The binder covered a long, largely helical surface of an ImmA/IrrE family metallo-endopeptidase from Arthrobacter, where exposed hydrophobic side chains lay among acidic ones.

The target sequence was: MKLDKIAADLGVSVREGPVPTGWWGAYDWRDHSITLVPGLAPIQYKHVFAHELGHAFYRHVGTSHRMEEQASIWAAHQLIDTPAFLEAAFGADTHIGIAAILEVMPADVETYLGSMDDRIFEQLMEVMSTIKSC

The starting design, a 92-residue minibinder, was: YRPPDEEDEEIEEEKERVLDLIIKLFKMIREVLRRIVEVIEEIKAAENNNNPQRREELEEEIEELLEILEELARMLVRANRRLRRVLREQRQ

Predicted starting complex, target first:
Amino acid sequence: MKLDKIAADLGVSVREGPVPTGWWGAYDWRDHSITLVPGLAPIQYKHVFAHELGHAFYRHVGTSHRMEEQASIWAAHQLIDTPAFLEAAFGADTHIGIAAILEVMPADVETYLGSMDDRIFEQLMEVMSTIKSC
Amino acid sequence: YRPPDEEDEEIEEEKERVLDLIIKLFKMIREVLRRIVEVIEEIKAAENNNNPQRREELEEEIEELLEILEELARMLVRANRRLRRVLREQRQ
């Protein structure tokens, strides 16, 4: 899985185990480790794992709203391929429908949309070129 | 990671409105792009038929479509920024 390769490249250890009540995962900067709560559905697992990898990628120390946002944005862009997103967005009526097509959580689509960069036009032209060549 | 608390109705309603707007803008952008592709094919046909007046009309339409596309892209950027603001409020 792509996320496992990223974890190996970052040298972060990954385990399943207990986390604080109400949490689904945690990154511990002190030993560069990720703990994921057991029993997550595959899409939830992917979502949480990518988020904690964002903390590992940035080597975040402690917690803050800004660091959580940064990790979530990083994760959404690892999970969502821009050409695939544009194809789904052209065909779906809701962001929940887009998430279903992309096999990600709706929150990932929300974050992706809220952090989409200034290259929207360039990406749209790529998708149009792909459709035309079919 | 802690999943977000979704008890604030006002924030959820605003998020839904912005997401609906963004999806609508993507659909409008798709239609403009589709027309641009069609016009390009019509320009080729006008060239093959030696119809320079038709080619000029189609080239003017392309310019208008690109202006519309640019305006839609600006609206999309503003909507994305509004969504980011709503998501930050949700995390508070």
């Amino acid at each position: 899985m792509k996320l496992d390769k990223i974890a190996a490249d970052l040298g972060v250890s990954v385990r399943e185990g207990p986390v604080p009540t109400g949490w689904w995962g945690a990154y511990d900067w002190r030993d560069h480790s990720i703990t994921l709560v057991p029993g997550l559905a595959p899409i939830q697992y992917k979502h949480v794992f990518a988020h904690e990898l964002g903390h590992a990628f940035y080597r975040h120390v402690g917690t803050s709203h800004r660091m959580e946002e940064q990790a979530s944005i990083w994760a959404a862009h690892q999970l969502i391929d821009t050409p695939a997103f544009l194809e789904a967005a052209f065909g779906a009526d809701t962001h929940i429908g887009i998430a279903a097509i992309l096999e990600v959580m709706p929150a990932d689509v929300e974050t992706y949309l809220g952090s989409m960069d200034d290259r929207i036009f360039e990406q749209l032209m790529e998708v149009m070129s792909t459709i035309k060549s079919c | 990671y802690r999943p977000p608390d979704e008890e604030d109705e006002e924030i959820e309603e605003e998020k839904e409105r912005v997401l609906d707007l963004i999806i609508k803008l993507f659909k409008m952008i798709r239609e403009v792009l589709r027309r641009i592709v069609e016009v390009i094919e019509e320009i080729k046909a006008a060239e093959n038929n030696n119809n320079p007046q038709r080619r000029e009309e189609l080239e003017e339409e392309i310019e208008e479509l690109l202006e519309i596309l640019e305006e839609l892209a600006r609206m999309l950027v503003r909507a994305n920024r509004r969504l980011r603001r709503v998501l930050r409020e949700q995390r508070q």

All structures and binding outcomes here were computed, and none was measured.

The binder's N-terminal Tyr1 paired its backbone with target Trp24 and Gly25 and nestled against target His47, Val48 and His51. Its first helix set Phe26 among hydrophobic target residues, while its second ran past target Leu113 and Gly114. Each candidate carried mutations in the binder and was compared with the working design, the best found up to then.

Changing leucine 69 to asparagine, arginine 88 to alanine and glutamine 92 to asparagine was expected to lower affinity for the target. Alanine could not keep the salt bridge from Arg88 to target Glu69. The other positions had little target contact, so that loss was a plausible cause, although asparagine also suits a helix poorly.

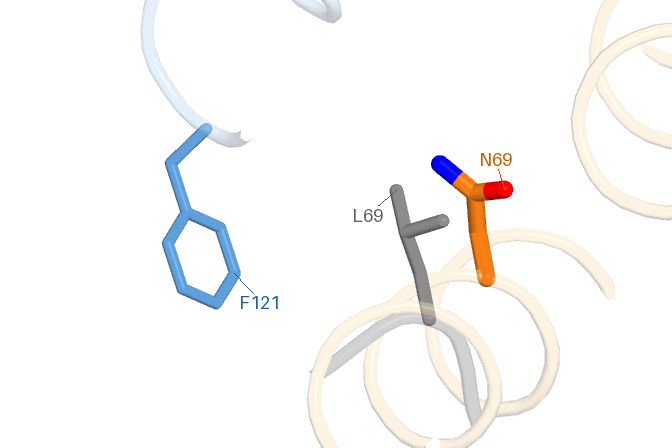
Leucine 69 to asparagine near target Phe121, with the old side chain gray, the new one orange and the target blue. Dashes in these pictures mark polar contacts in a single prediction; the text counts only contacts that most of the models share.

According to the prediction, phenylalanine 26 to histidine, leucine 69 to alanine and leucine 87 to valine made the binder worse at holding the target. Phe26 had touched target Phe85, Leu86, Ala89, Leu113 and Met116, whereas histidine reached only Phe85 and Ile120. A polar ring may have suited this oily patch badly, but Val87 also drew away from target Glu110.

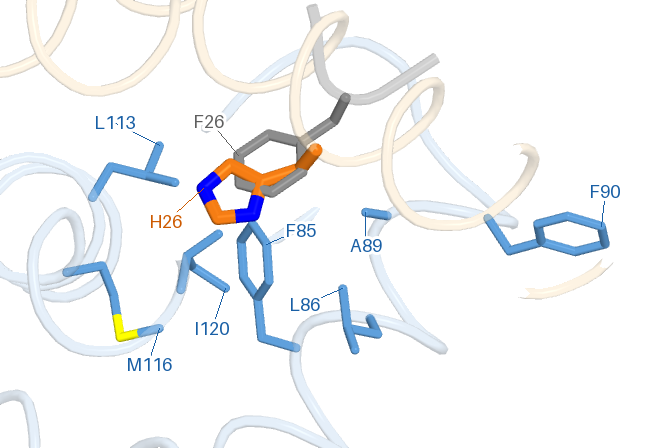
Phenylalanine 26 to histidine among target Phe85, Leu86, Met116 and Ile120.

Predicted binding was impaired in the candidate combining leucine 19 to methionine, lysine 27 to glutamate and arginine 88 to isoleucine. Methionine kept leucine's contacts and added target Leu113, but the other mutations removed salt bridges to target Asp93 and Glu69. Making the binder more negative beside these acidic residues probably hurt.

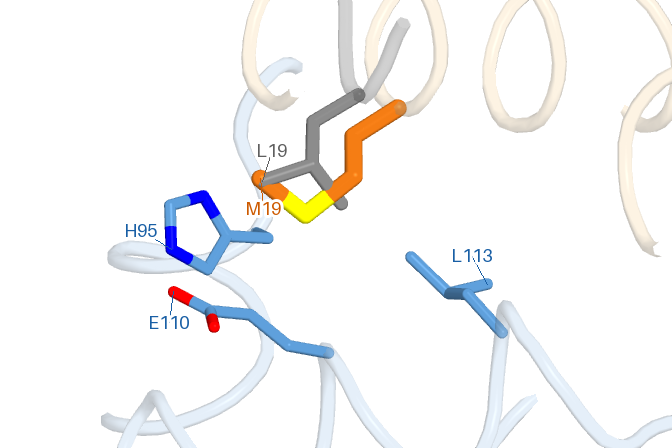
Leucine 19 to methionine beside target His95, Glu110 and Leu113.

Tyrosine 1 to glutamine, arginine 30 to isoleucine and leucine 83 to glutamine gave what was predicted to be a far poorer binder than the working design. The original residues had engaged three areas of the target, around Trp24, Phe90 and Leu113 respectively. The candidate could not be placed reliably on the target, so neither its contacts nor each mutation's share could be established.

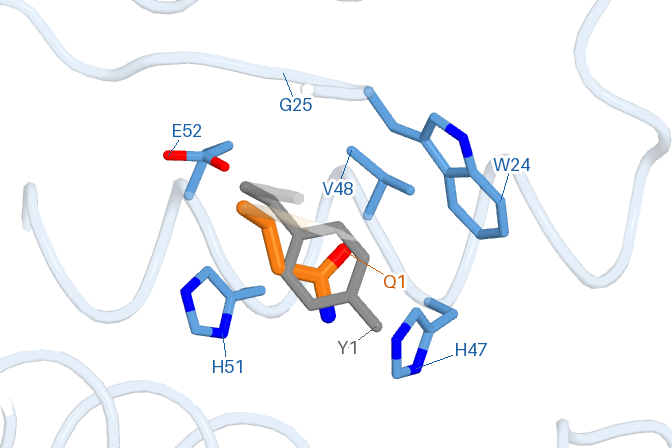
Tyrosine 1 to glutamine with target Trp24, His47, Val48 and His51.

Once lysine 27 to histidine was introduced, the binder was predicted to bind more tightly. Histidine gave up the salt bridge to target Asp93 but kept the hydrogen bond to the target backbone at Ala92, added another at Ala89 and lay against Phe90. Binder Phe26 and Ile29 now reached Phe90 too. A ring able to both pack and hydrogen-bond apparently served better than a flexible charge. This candidate became the working design.

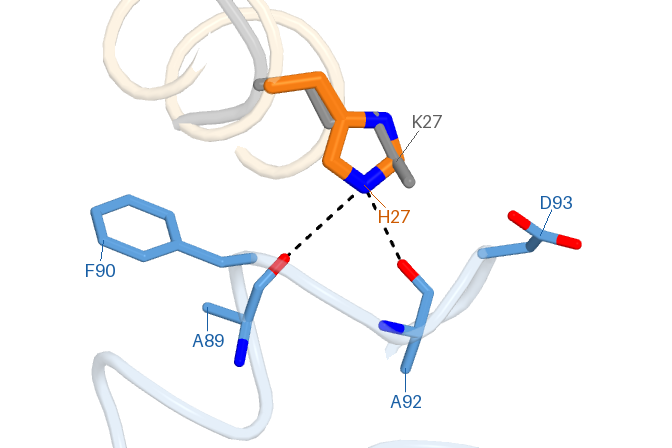
Lysine 27 to histidine beside target Ala89, Phe90, Ala92 and Asp93.

Arginine 30 to glycine was expected to reduce affinity. Arginine had rested on target Phe90 and hydrogen-bonded to its backbone. Glycine did neither, and binder Phe26, His27 and Ile29 also lost that residue, perhaps because glycine loosened the helix.

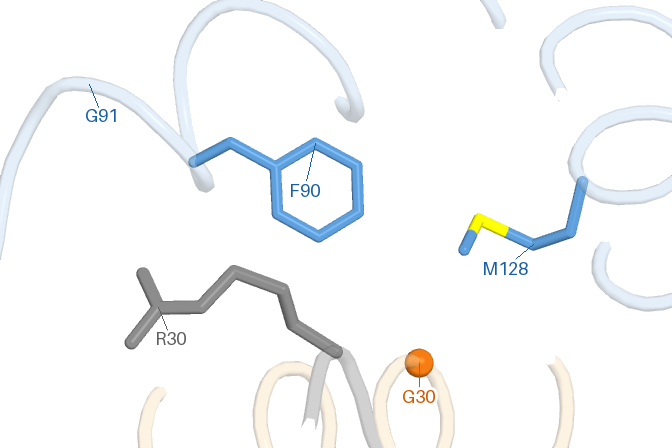
Arginine 30 to glycine near target Phe90, Gly91 and Met128.

In the prediction, proline 3 to valine, isoleucine 22 to valine and phenylalanine 26 to tryptophan weakened the binder's hold. Val3 gained a backbone hydrogen bond with target Gly22, and Val22 still met target Leu113. However, binder positions 26, 27 and 29 all lost target Phe90. The bulkier tryptophan may have displaced the helix, though it was not tested alone.

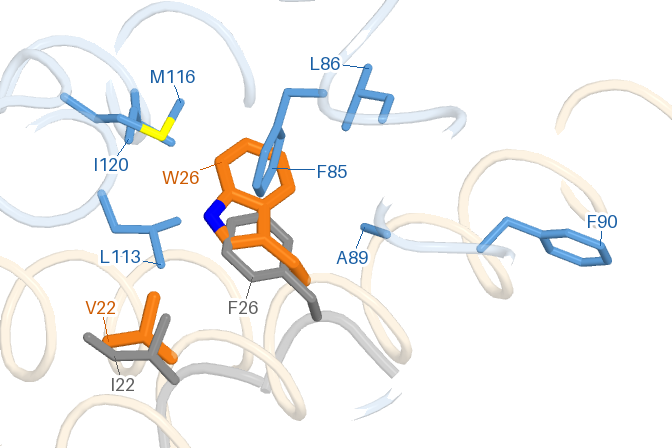
Phenylalanine 26 to tryptophan and isoleucine 22 to valine facing target Phe85, Phe90 and Leu113.

Modelled binding was essentially unchanged by phenylalanine 26 to leucine. Of the ring's target partners, leucine retained only Phe85, and binder Arg30 lost its hydrogen bond to target Phe90. The thinner contacts did not explain the tie, which suggested that a smaller hydrophobic residue sufficed. The working design kept phenylalanine.

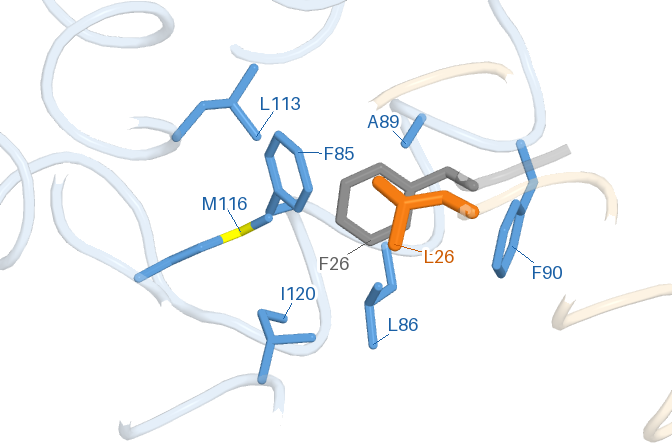
Phenylalanine 26 to leucine among target Phe85, Leu86, Ala89 and Phe90.

Arginine 34 to tyrosine, asparagine 80 to serine and arginine 84 to histidine gave a binder predicted to surpass the working design. Tyr34 reached target Ile131, where arginine had lacked a lasting partner. Ser80 kept the hydrogen bond to the backbone of target Leu113 but lost Met116. His84 preserved the bond to the backbone of target Gly114 and added one to Glu69. No single mutation could be credited, and all three entered the working design.

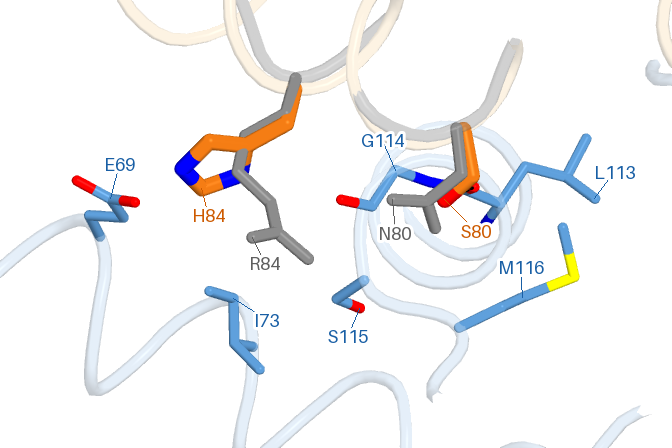
Asparagine 80 to serine and arginine 84 to histidine near target Glu69, Leu113, Gly114 and Met116.

Arginine 2 to lysine, leucine 19 to isoleucine and arginine 30 to glycine were together expected to lower affinity. Lys2 still touched target Trp23, and Ile19 still met target His95 and Glu110. Gly30 only grazed target Phe90 and was the likeliest cause, given its earlier effect alone.

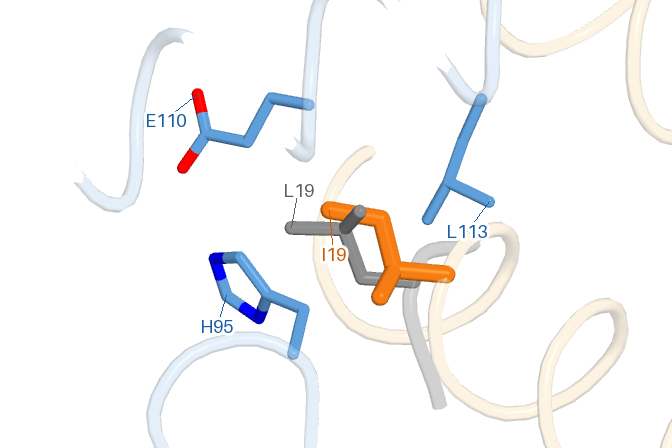
Leucine 19 to isoleucine beside target His95, Glu110 and Leu113.

According to the prediction, isoleucine 22 to valine, isoleucine 23 to tyrosine and glutamate 70 to tyrosine left the binder less able to hold the target. Each position kept its partners, and Tyr23 added target Ile98 and a hydrogen bond to the His95 backbone. Yet binder Leu19 lost target Glu110, and binder His27 lost target Ala89 and Phe90. Accommodating the larger ring at position 23 may have disturbed its neighbours.

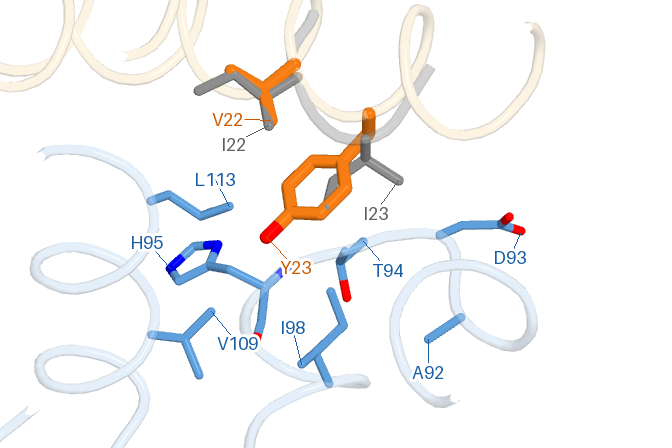
Isoleucine 23 to tyrosine and isoleucine 22 to valine near target Thr94, His95, Ile98 and Leu113.

Computed binding was about the same for the valine 77 to methionine candidate. The longer side chain reached target Phe121, whereas valine had made no stable contact. This brought no evident benefit and was not carried forward.

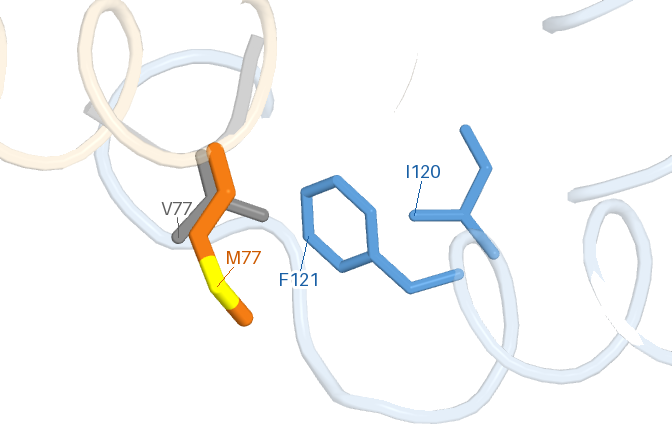
Valine 77 to methionine beside target Ile120 and Phe121.

Arginine 2 to lysine alone was predicted to be on par with the working design. Either long, positive side chain could lie against target Trp23, and arginine stayed.

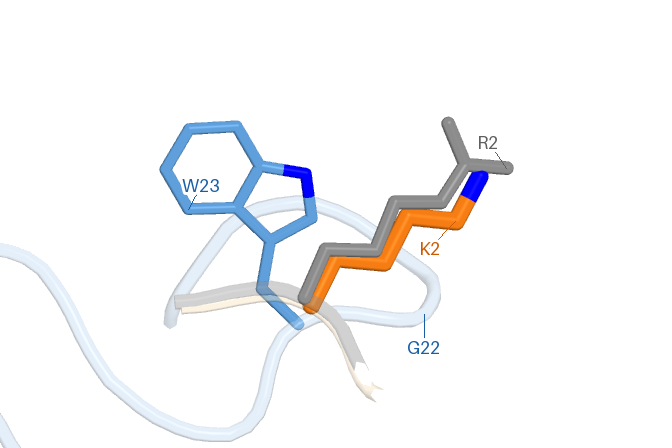
Arginine 2 to lysine next to target Gly22 and Trp23.

Once leucine 76 to phenylalanine was introduced, modelled binding became weaker. The ring kept target Met116 and added Phe121, but on the binder's other helix, Phe26 lost target Met116, His27 its bond to target Ala89, and Ile36 its contact with target Met128. Extra bulk on one helix seemed to unsettle the other.

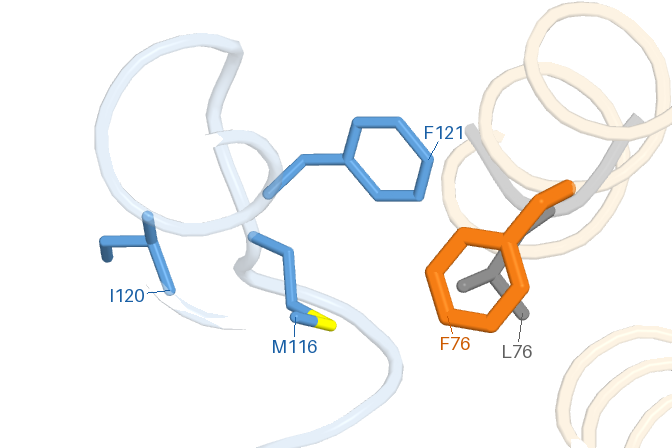
Leucine 76 to phenylalanine among target Met116, Ile120 and Phe121.

Leucine 33 to valine was expected to leave affinity roughly intact. The shorter side chain kept target Met128 and lost Phe90, while binder His27 also shed contacts there. These losses had no clear cost, and leucine was retained.

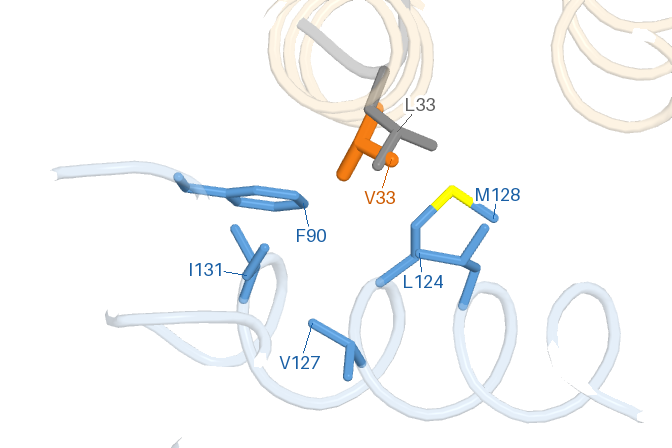
Leucine 33 to valine near target Phe90, Met128 and Ile131.

Phenylalanine 26 to leucine, now made in the updated working design, was predicted to leave the binder no better or worse at holding the target. Leucine again touched only target Phe85, giving up Leu86, Ala89 and Met116. An aromatic ring thus appeared dispensable in both backgrounds, though the mutation was not adopted.

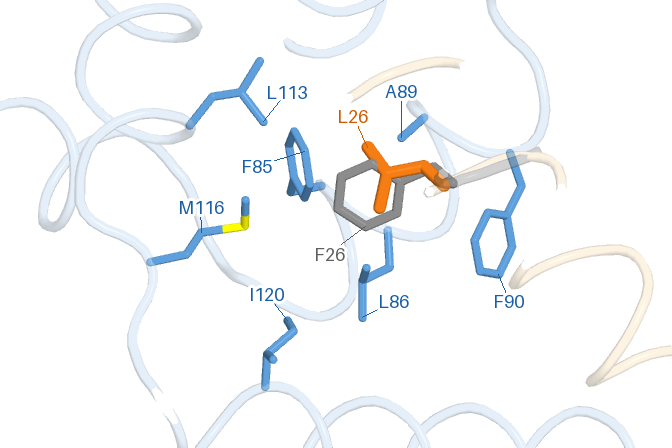
Phenylalanine 26 to leucine facing target Phe85, Leu86, Ala89 and Met116.

The best design overall carried lysine 27 to histidine, arginine 34 to tyrosine, asparagine 80 to serine and arginine 84 to histidine. It was predicted to bind far better than the start, with a confidently modelled interface.

Its sequence was: YRPPDEEDEEIEEEKERVLDLIIKLFHMIREVLYRIVEVIEEIKAAENNNNPQRREELEEEIEELLEILEELARMLVRASRRLHRVLREQRQ

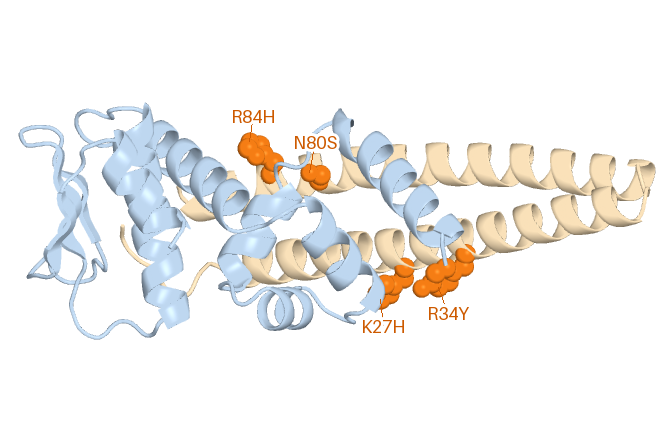
The whole final complex, with the target pale blue, the binder pale orange and the mutated side chains as orange spheres.

The predictions favored a binder whose first helix gathered around target Phe90, with histidine at position 27 and arginine at 30 supplying both packing and hydrogen bonds to the target backbone. Hydrophobic residues supported them: phenylalanine or leucine at 26, and leucine or valine at 33. Binder Tyr34, Ser80 and His84 were favored as a set, joining packing on target Ile131 to hydrogen bonds with target Leu113, Gly114 and Glu69. Keeping the binder's aromatic Tyr1, hydrophobic Leu83 and positive Arg88 also looked prudent, although each was changed only in combination.

The predictions disfavored glycine at binder position 30 and phenylalanine at 76. Less certainly, because other mutations accompanied them, they disfavored histidine or tryptophan at 26, tyrosine at 23 and glutamate at 27. A larger side chain that gained a contact was no advantage when the rest of the interface fitted less well.